# Design review: a minibinder against a Chloroflexota ferredoxin-type protein

The binder covers a surface made mostly of loops on a 2Fe-2S ferredoxin-type domain-containing protein from a Chloroflexota bacterium. A cysteine-bearing loop offers valine and phenylalanine side chains and exposed backbone, with arginines nearby. The target's C-terminal tail adds a proline and another phenylalanine.

Target sequence: MSDMAAPSSETDRVKLRYGDEDLVSRRGQRLLDAILSAGIDHRHVCGGHGFCTSCRVEVVAGSEALSPVSSLERERLGLEAGRLRLACQTVIQGNASIRVPEVAAPRFSPFEDD

Starting design, a helical minibinder of 75 residues: SLNYLFERWMKVFSPNSPAFMKGVKIMDYMADLPSREAEIEAAEETIRYLDKRSKDPDYRKLMKLFEDHRYELNQ

Backbone model:
Amino acid sequence: MSDMAAPSSETDRVKLRYGDEDLVSRRGQRLLDAILSAGIDHRHVCGGHGFCTSCRVEVVAGSEALSPVSSLERERLGLEAGRLRLACQTVIQGNASIRVPEVAAPRFSPFEDD
Amino acid sequence: SLNYLFERWMKVFSPNSPAFMKGVKIMDYMADLPSREAEIEAAEETIRYLDKRSKDPDYRKLMKLFEDHRYELNQ
């Protein structure tokens, strides 16, 4: 019973696969924080504020082990929300596997709407 | 880097400005480019795009930021 008095970090530990790397993370940790804490230089142009999509990841497995897709993510990612997640807006709830999308979302020129 | 550009940009614009989200969309586009050469070309296109709209002072400020970014990319 001794470990029940300690922090619950071991009971909350989950495995996060990032591309070819296995990371140790905890249930309730923000996905971006887990990635950066592992020393991975994951893109987050807006600093994790949810303004941009540069922190996006593709969910390879374990989508049910990630927090529900937020309204902000649906706004930023459109029809790709779910298959893609914003790492700064996603909370880890169990084991999951993600990767940097190999093919960027279809390039849509930002220069057409004026 | 684009993070550095974004940090400077946050000091210039409020989130309510149309230029704020336009800049975000441009930086998102640039973050996906496959090479430094492509990023330089995109910065040049951005500058041309904003120059055509430079009556808007927010677009002039945004143009200046991308001019600085282009310079840094060429270092």

All structures and outcomes here are computed predictions, not measurements. Each variant is made from the baseline, the best design so far, and compared with it. Target residues are always identified as such; all others are the binder's.

## The cysteine loop and the tail

The first variant has glutamine in place of Asn3 and isoleucine in place of Met27. Asn3, in helix 1, hydrogen-bonds to the backbone of target His44 and Val45, while Met27, in helix 2, grazes that valine. Against the baseline, the variant ties on predicted affinity. Gln3 packs against the valine without those bonds, Ile27 remains peripheral, and Asp28 loses its bond to the backbone of target Ser54. The contacts do not explain why these losses are tolerated.

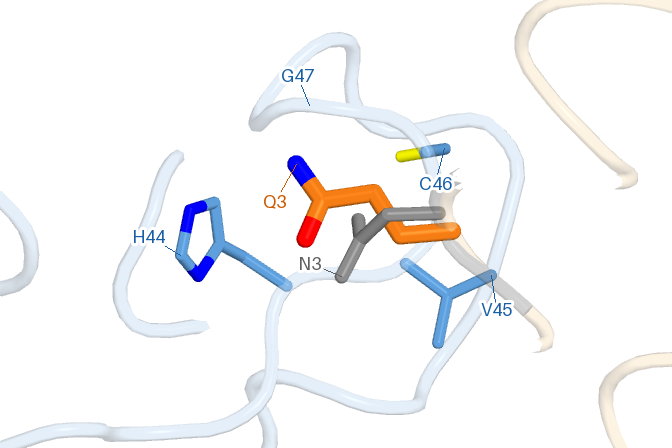
Glutamine (orange) in place of Asn3 (gray), beside target His44, Val45, Cys46 and Gly47 (blue). Only one of the repeated predictions is pictured each time, with dashes for its possible hydrogen bonds; some don't hold up in repeat predictions, and the text doesn't count them.

Next, helix 2 takes tryptophan in place of Phe20, which rests on target Phe51, and histidine in place of Ile26, which meets target Pro110 and Phe111. Predicted affinity is similar to the baseline's. Both new residues keep those partners, and His26 bonds to the proline's backbone, perhaps offsetting Thr46's lost contact with target Phe111.

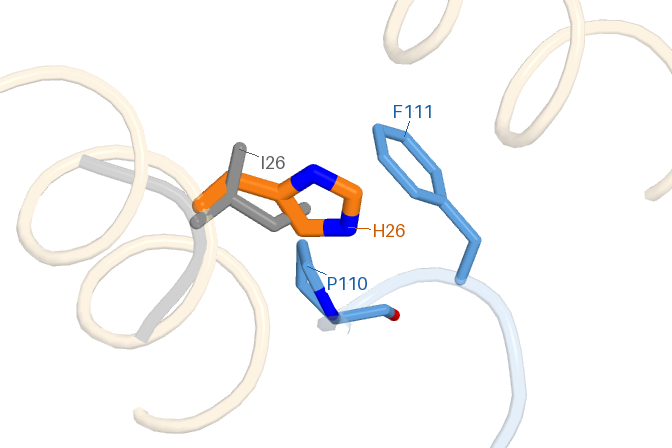
Histidine in place of Ile26, with target Pro110 and Phe111.

Another variant has threonine in place of Phe20, the neighbor of target Phe51, and glutamate in place of Asp32, which forms a salt bridge from helix 2 to target Arg56. Under these replacements, predicted affinity goes down. No reliable complex emerges. Threonine may cover the target's ring poorly, or the longer acid may misplace its charge.

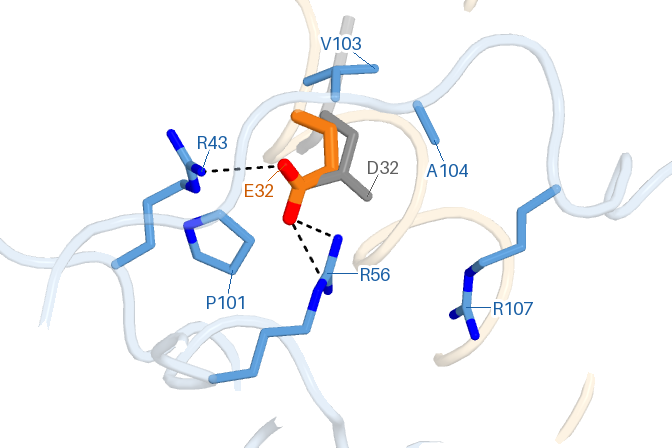
Glutamate in place of Asp32, near target Arg43, Arg56, Val103 and Arg107.

Methionine in place of Phe6 comes with tryptophan in place of Tyr29. Phe6, in helix 1, lies against target Cys46 and Phe51; Tyr29, in helix 2, against target Pro110. Here the pair keeps modelled binding steady. Met6 trades target Phe51 for Val45, Trp29 adds target Phe111, and Lys22 and Tyr49 gain polar contacts with target Asp114. Gains at the tail may balance the lost aromatic pairing.

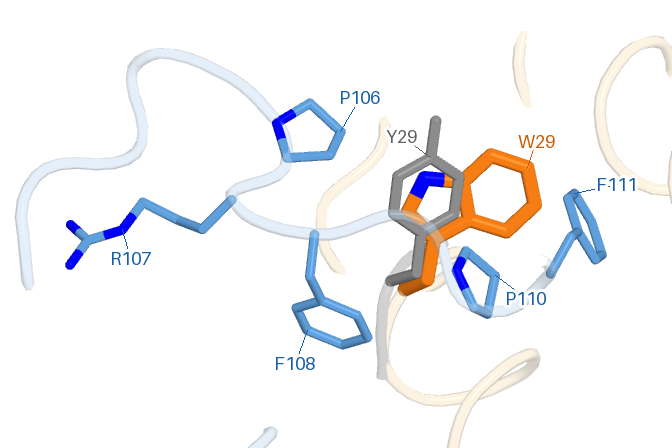
Tryptophan in place of Tyr29, with target Pro106, Phe108, Pro110 and Phe111.

The next variant puts leucine in place of both Asp32, the partner of target Arg56, and Glu45, which leans on target Phe111 from helix 3. Against the baseline, it loses on predicted affinity. Its placement on the target is uncertain, but removing an acid from among the target's arginines is a plausible cost.

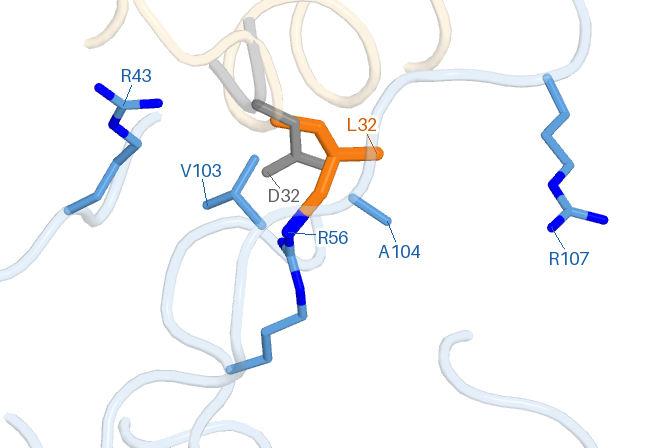
Leucine in place of Asp32, near target Arg43, Arg56 and Arg107.

## The contact face and its margins

Glutamine in place of Asn3, which bonds to the target's loop backbone, now accompanies alanine in place of Ser54, a loop residue with no lasting target contact. Expected affinity is similar to the baseline's. Gln3 packs against and hydrogen-bonds to target His44, possibly compensating for the lost backbone bonds. Ala54 stays clear of the target.

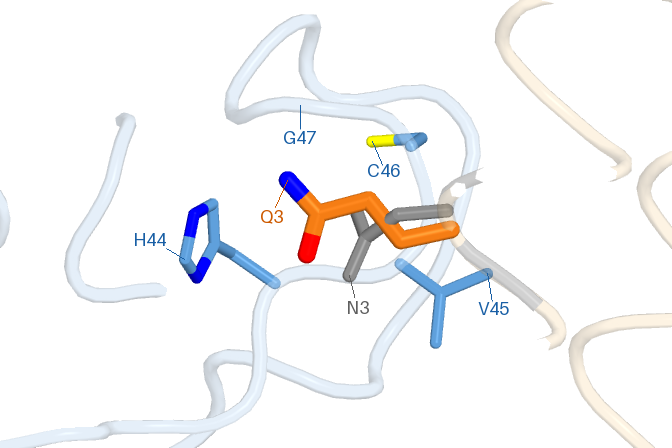
Glutamine in place of Asn3, alongside target His44 and Val45.

Helix 3 then takes leucine in place of Glu45, which touches target Phe111, and tyrosine in place of Arg53, which has no regular partner. Under these replacements, predicted affinity holds steady. Leu45 keeps the ring contact and Tyr53 adds none. Position 45 appears not to need an acid, which casts suspicion on the Asp32 replacement in the double-leucine variant.

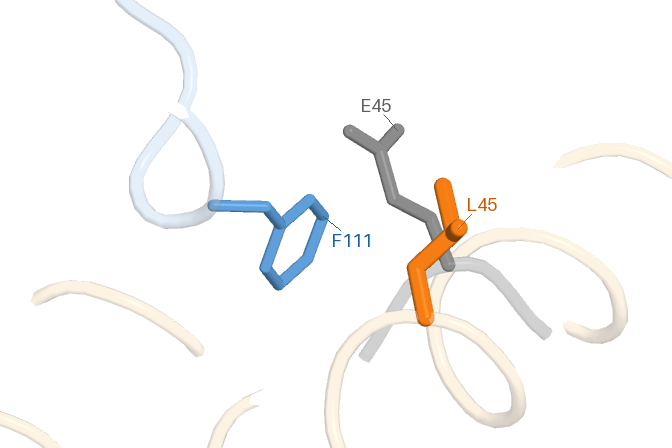
Leucine in place of Glu45, beside target Phe111.

Phenylalanine in place of Leu2 is paired with tryptophan in place of Val24. Leu2, in helix 1, touches target Val45; Val24, in helix 2, sits against target Phe51 and Cys52. Here the pair lowers predicted binding. No dependable bound arrangement is found. A large ring may not fit the space Val24 fills, though neither replacement is tested alone.

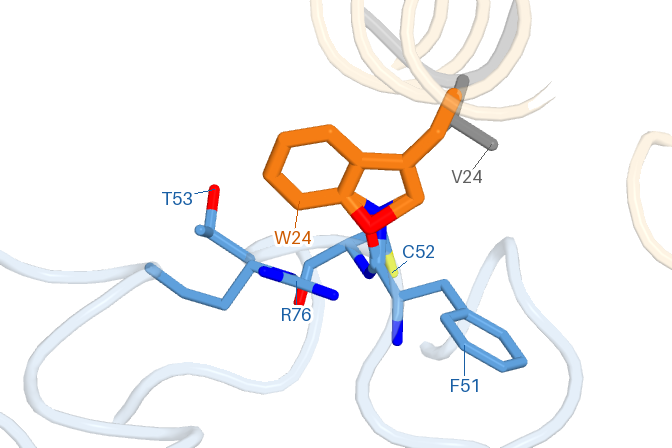
Tryptophan in place of Val24, with target Phe51, Cys52, Thr53 and Arg76.

Another variant combines glutamine in place of Asn3, the backbone partner of target His44 and Val45, with arginine in place of Lys25, which brushes target Pro110 from helix 2. Against the baseline, it wins on predicted affinity, and both replacements carry forward. Gln3 packs against the same two residues without hydrogen bonds, while Arg25 has no stable contact. The earlier ties with Gln3 hint that Arg25 contributes, but the contacts do not explain the gain.

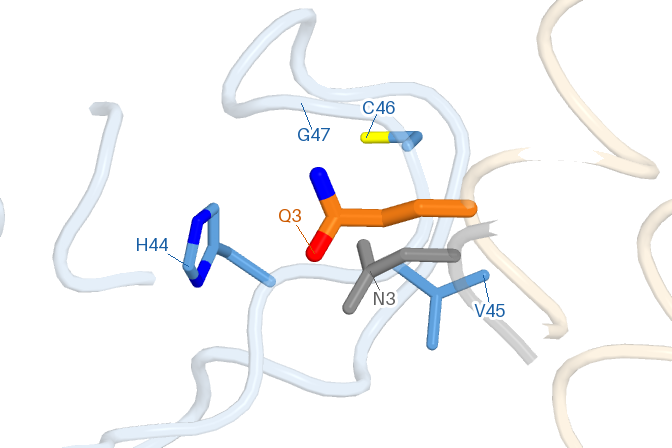
Glutamine in place of Asn3, by the target loop from His44 to Gly47.

Next come methionine in place of Leu2 and leucine in place of Glu45, residues that touch target Val45 and Phe111, respectively. Predicted affinity is lower than the new baseline's. Both contacts persist, leaving the cause unclear. Since Leu45 appears in an earlier tie, the more flexible methionine may be responsible.

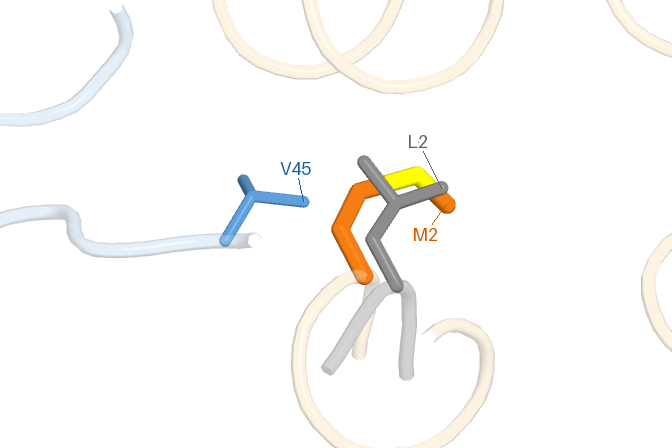
Methionine in place of Leu2, beside target Val45.

Leucine in place of Trp9, a helix 1 residue without a consistent target contact, accompanies arginine in place of Glu45, the neighbor of target Phe111. Under these replacements, predicted affinity goes up, and both join the baseline. Arg45 keeps the ring contact, and Gln3 gains a bond to the backbone of target His44. Positive charge may suit the target's acidic tail, or Leu9 may let helix 1 settle differently.

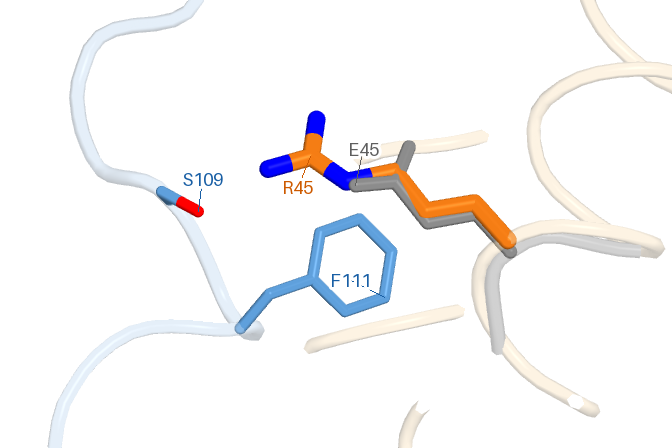
Arginine in place of Glu45, with target Ser109 and Phe111.

## Helices 2 and 3 along the loop and tail

Helix 2 now takes tyrosine in place of Asp28 and leucine in place of Tyr29. Asp28 packs against target Cys52 and Thr53, and hydrogen-bonds to that threonine's side chain and the backbone of target Thr53 and Ser54. Tyr29 covers target Pro106, Pro110 and Phe111. Here the pair sharply lowers predicted binding. The complex cannot be modelled with confidence. Tyrosine probably cannot reproduce the compact acid's bonds, and leucine offers the tail less surface than a ring.

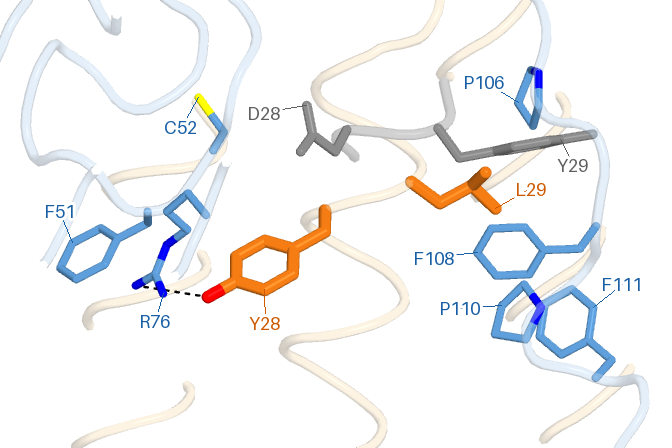
Tyrosine in place of Asp28 and leucine in place of Tyr29, near target Cys52, Pro106, Pro110 and Phe111.

Alanine in place of Lys22 comes with glutamate in place of Tyr49. Lys22, in helix 2, bonds to the backbone of target Pro110. Tyr49, in helix 3, rests on target Phe111 and bonds to target Asp114 and the backbone of target Glu112. Against the baseline, the variant loses heavily on predicted affinity. Those bonds disappear, and Glu49 sits near target Glu112, where repulsion is likely. Target Phe111 also exchanges contacts with Tyr29 and Arg45 for Ile26 and Arg53.

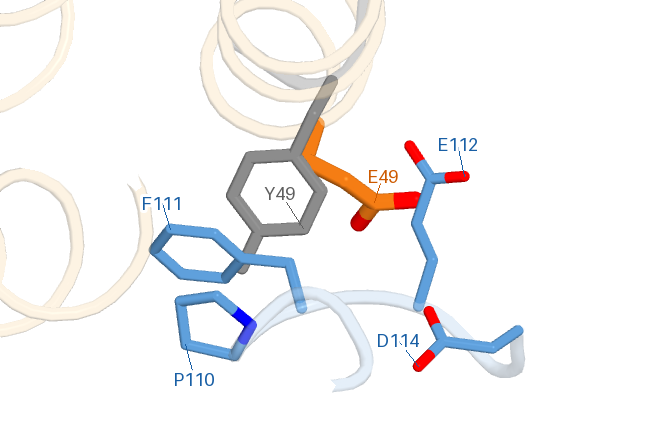
Glutamate in place of Tyr49, with target Phe111, Glu112 and Asp114.

Another variant has glycine in place of Tyr49, with those same tail contacts, and leucine in place of Tyr59, which skims target Asp114 from helix 4. Computed affinity is lower than the baseline's. Neither new residue holds on to the target, and Gln3 and Lys22 lose bonds to target His44 and Pro110, respectively. With no charge introduced, this suggests that Tyr49 itself is useful, although glycine may also loosen its helix and Leu59 may contribute.

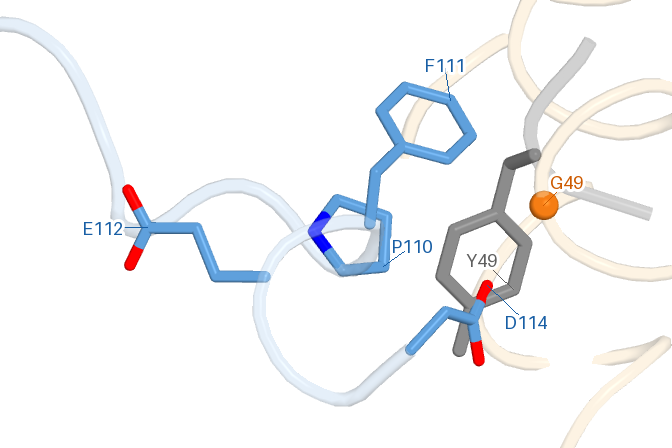
Glycine in place of Tyr49, near target Pro110, Phe111, Glu112 and Asp114.

## The loop histidines and the aromatic patches

Helix 1 takes asparagine in place of Gln3 and arginine in place of Met10. Gln3 currently bonds to target His44 and packs against target Val45, while Met10 just reaches target Phe51. Under these replacements, predicted affinity goes up, and both are kept. Asn3 restores the original backbone bonds, and Arg10 lightly touches target His49. Because exchanging asparagine and glutamine has no consistent effect, Arg10 may matter, but it is not isolated.

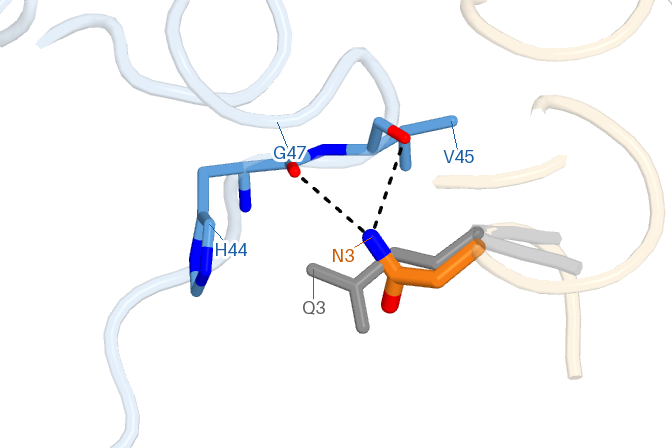
Asparagine in place of Gln3, with target His44, Val45 and Gly47.

Phenylalanine in place of Val24 accompanies tryptophan in place of Tyr49. Val24 meets target Phe51 and Cys52; Tyr49 now rests on target Phe111 and bonds to target Asp113. Here the pair greatly lowers predicted binding. No trustworthy complex results. As with Trp24, crowding against the loop is plausible, and Trp49 also lacks tyrosine's hydroxyl.

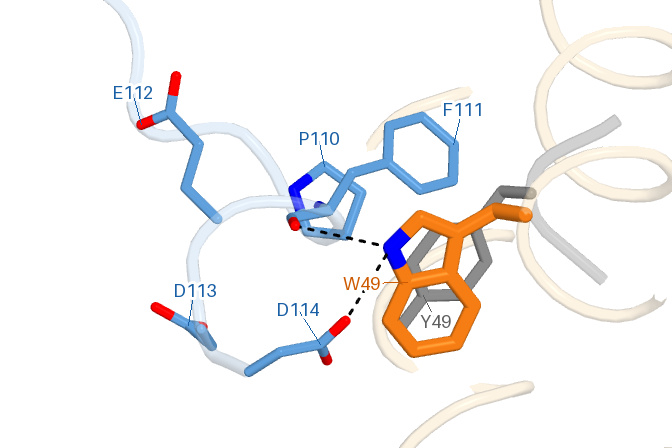
Tryptophan in place of Tyr49, beside target Phe111, Asp113 and Asp114.

The next variant has tryptophan in place of Tyr29, which now spans target Pro106, Phe108, Pro110 and Phe111, and tyrosine in place of Arg45, another neighbor of target Phe111. Against the baseline, it ties on predicted affinity and is not kept. Trp29 gives up target Pro106, while Tyr45 keeps target Phe111, joined by Ile26 and Thr46. Packing seems redistributed without net benefit.

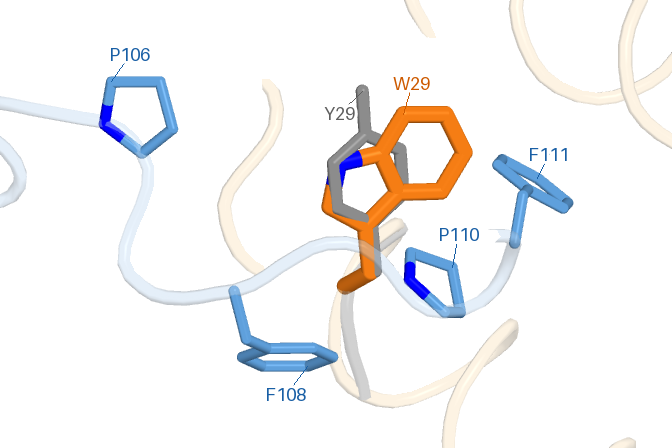
Tryptophan in place of Tyr29, among target Pro106, Phe108, Pro110 and Phe111.

Arginine in place of Asn3, again bonded to the backbone of target His44 and Val45, comes with isoleucine in place of Phe13, a loop residue with no persistent target contact. Predicted affinity is higher than the baseline's, and both carry forward. Arg3 lies along target His44, Val45 and Gly47 without the backbone bonds. Ile13 makes no lasting contact, and Pro15 leaves target Phe51. Broader packing by arginine or an adjustment of the binder's loop could account for the gain.

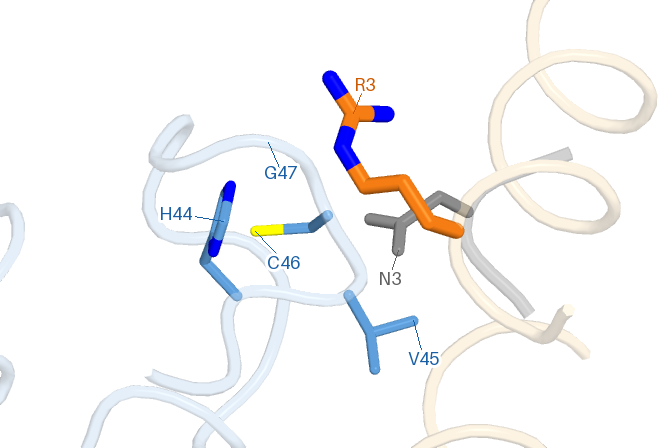
Arginine in place of Asn3, with target His44, Val45, Cys46 and Gly47.

## The whole interface

That variant is the best overall, with a confidently modelled interface and far stronger predicted binding than the starting design. Its retained replacements are Arg3, Leu9, Arg10, Ile13, Arg25 and Arg45.

Final sequence: SLRYLFERLRKVISPNSPAFMKGVRIMDYMADLPSREAEIEAAERTIRYLDKRSKDPDYRKLMKLFEDHRYELNQ

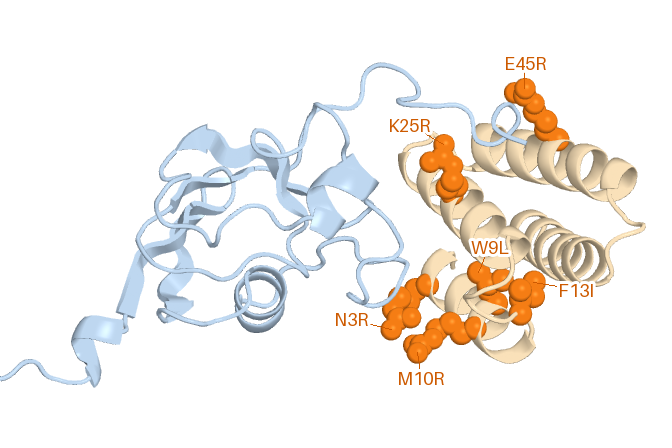
The final complex, with the target pale blue, the binder pale orange and side chains that differ from the start as orange spheres.

Along the cysteine loop, the predictions favor hydrophobic cover: Leu2, Phe6 and Met27 on target Val45, and Phe6, Phe20, Met21 and a compact Val24 on target Phe51. Position 3 accepts several polar side chains, with arginine in the best design, and Arg10 bonds to target His49.

In helix 2, they favor short acids. Asp28 bonds to target Thr53 and Ser54 and pairs with target Arg107, while Asp32 forms salt bridges with target Arg43, Arg56 and Arg107.

At the tail, they favor rings and positive charges: an aromatic residue at 29 over target Phe108 and Pro110, Tyr49 and Arg45 on target Phe111, and Arg25 on target Phe108. Lys22 bonds to the tail's backbone, and Arg53 pairs with target Asp114.

The predictions argue against large rings at 24, a small polar residue at 20, replacing Asp28 or Asp32, an acid or glycine at 49, and probably replacing Leu2. Every variant changes two positions, so each of these cautions is an inference.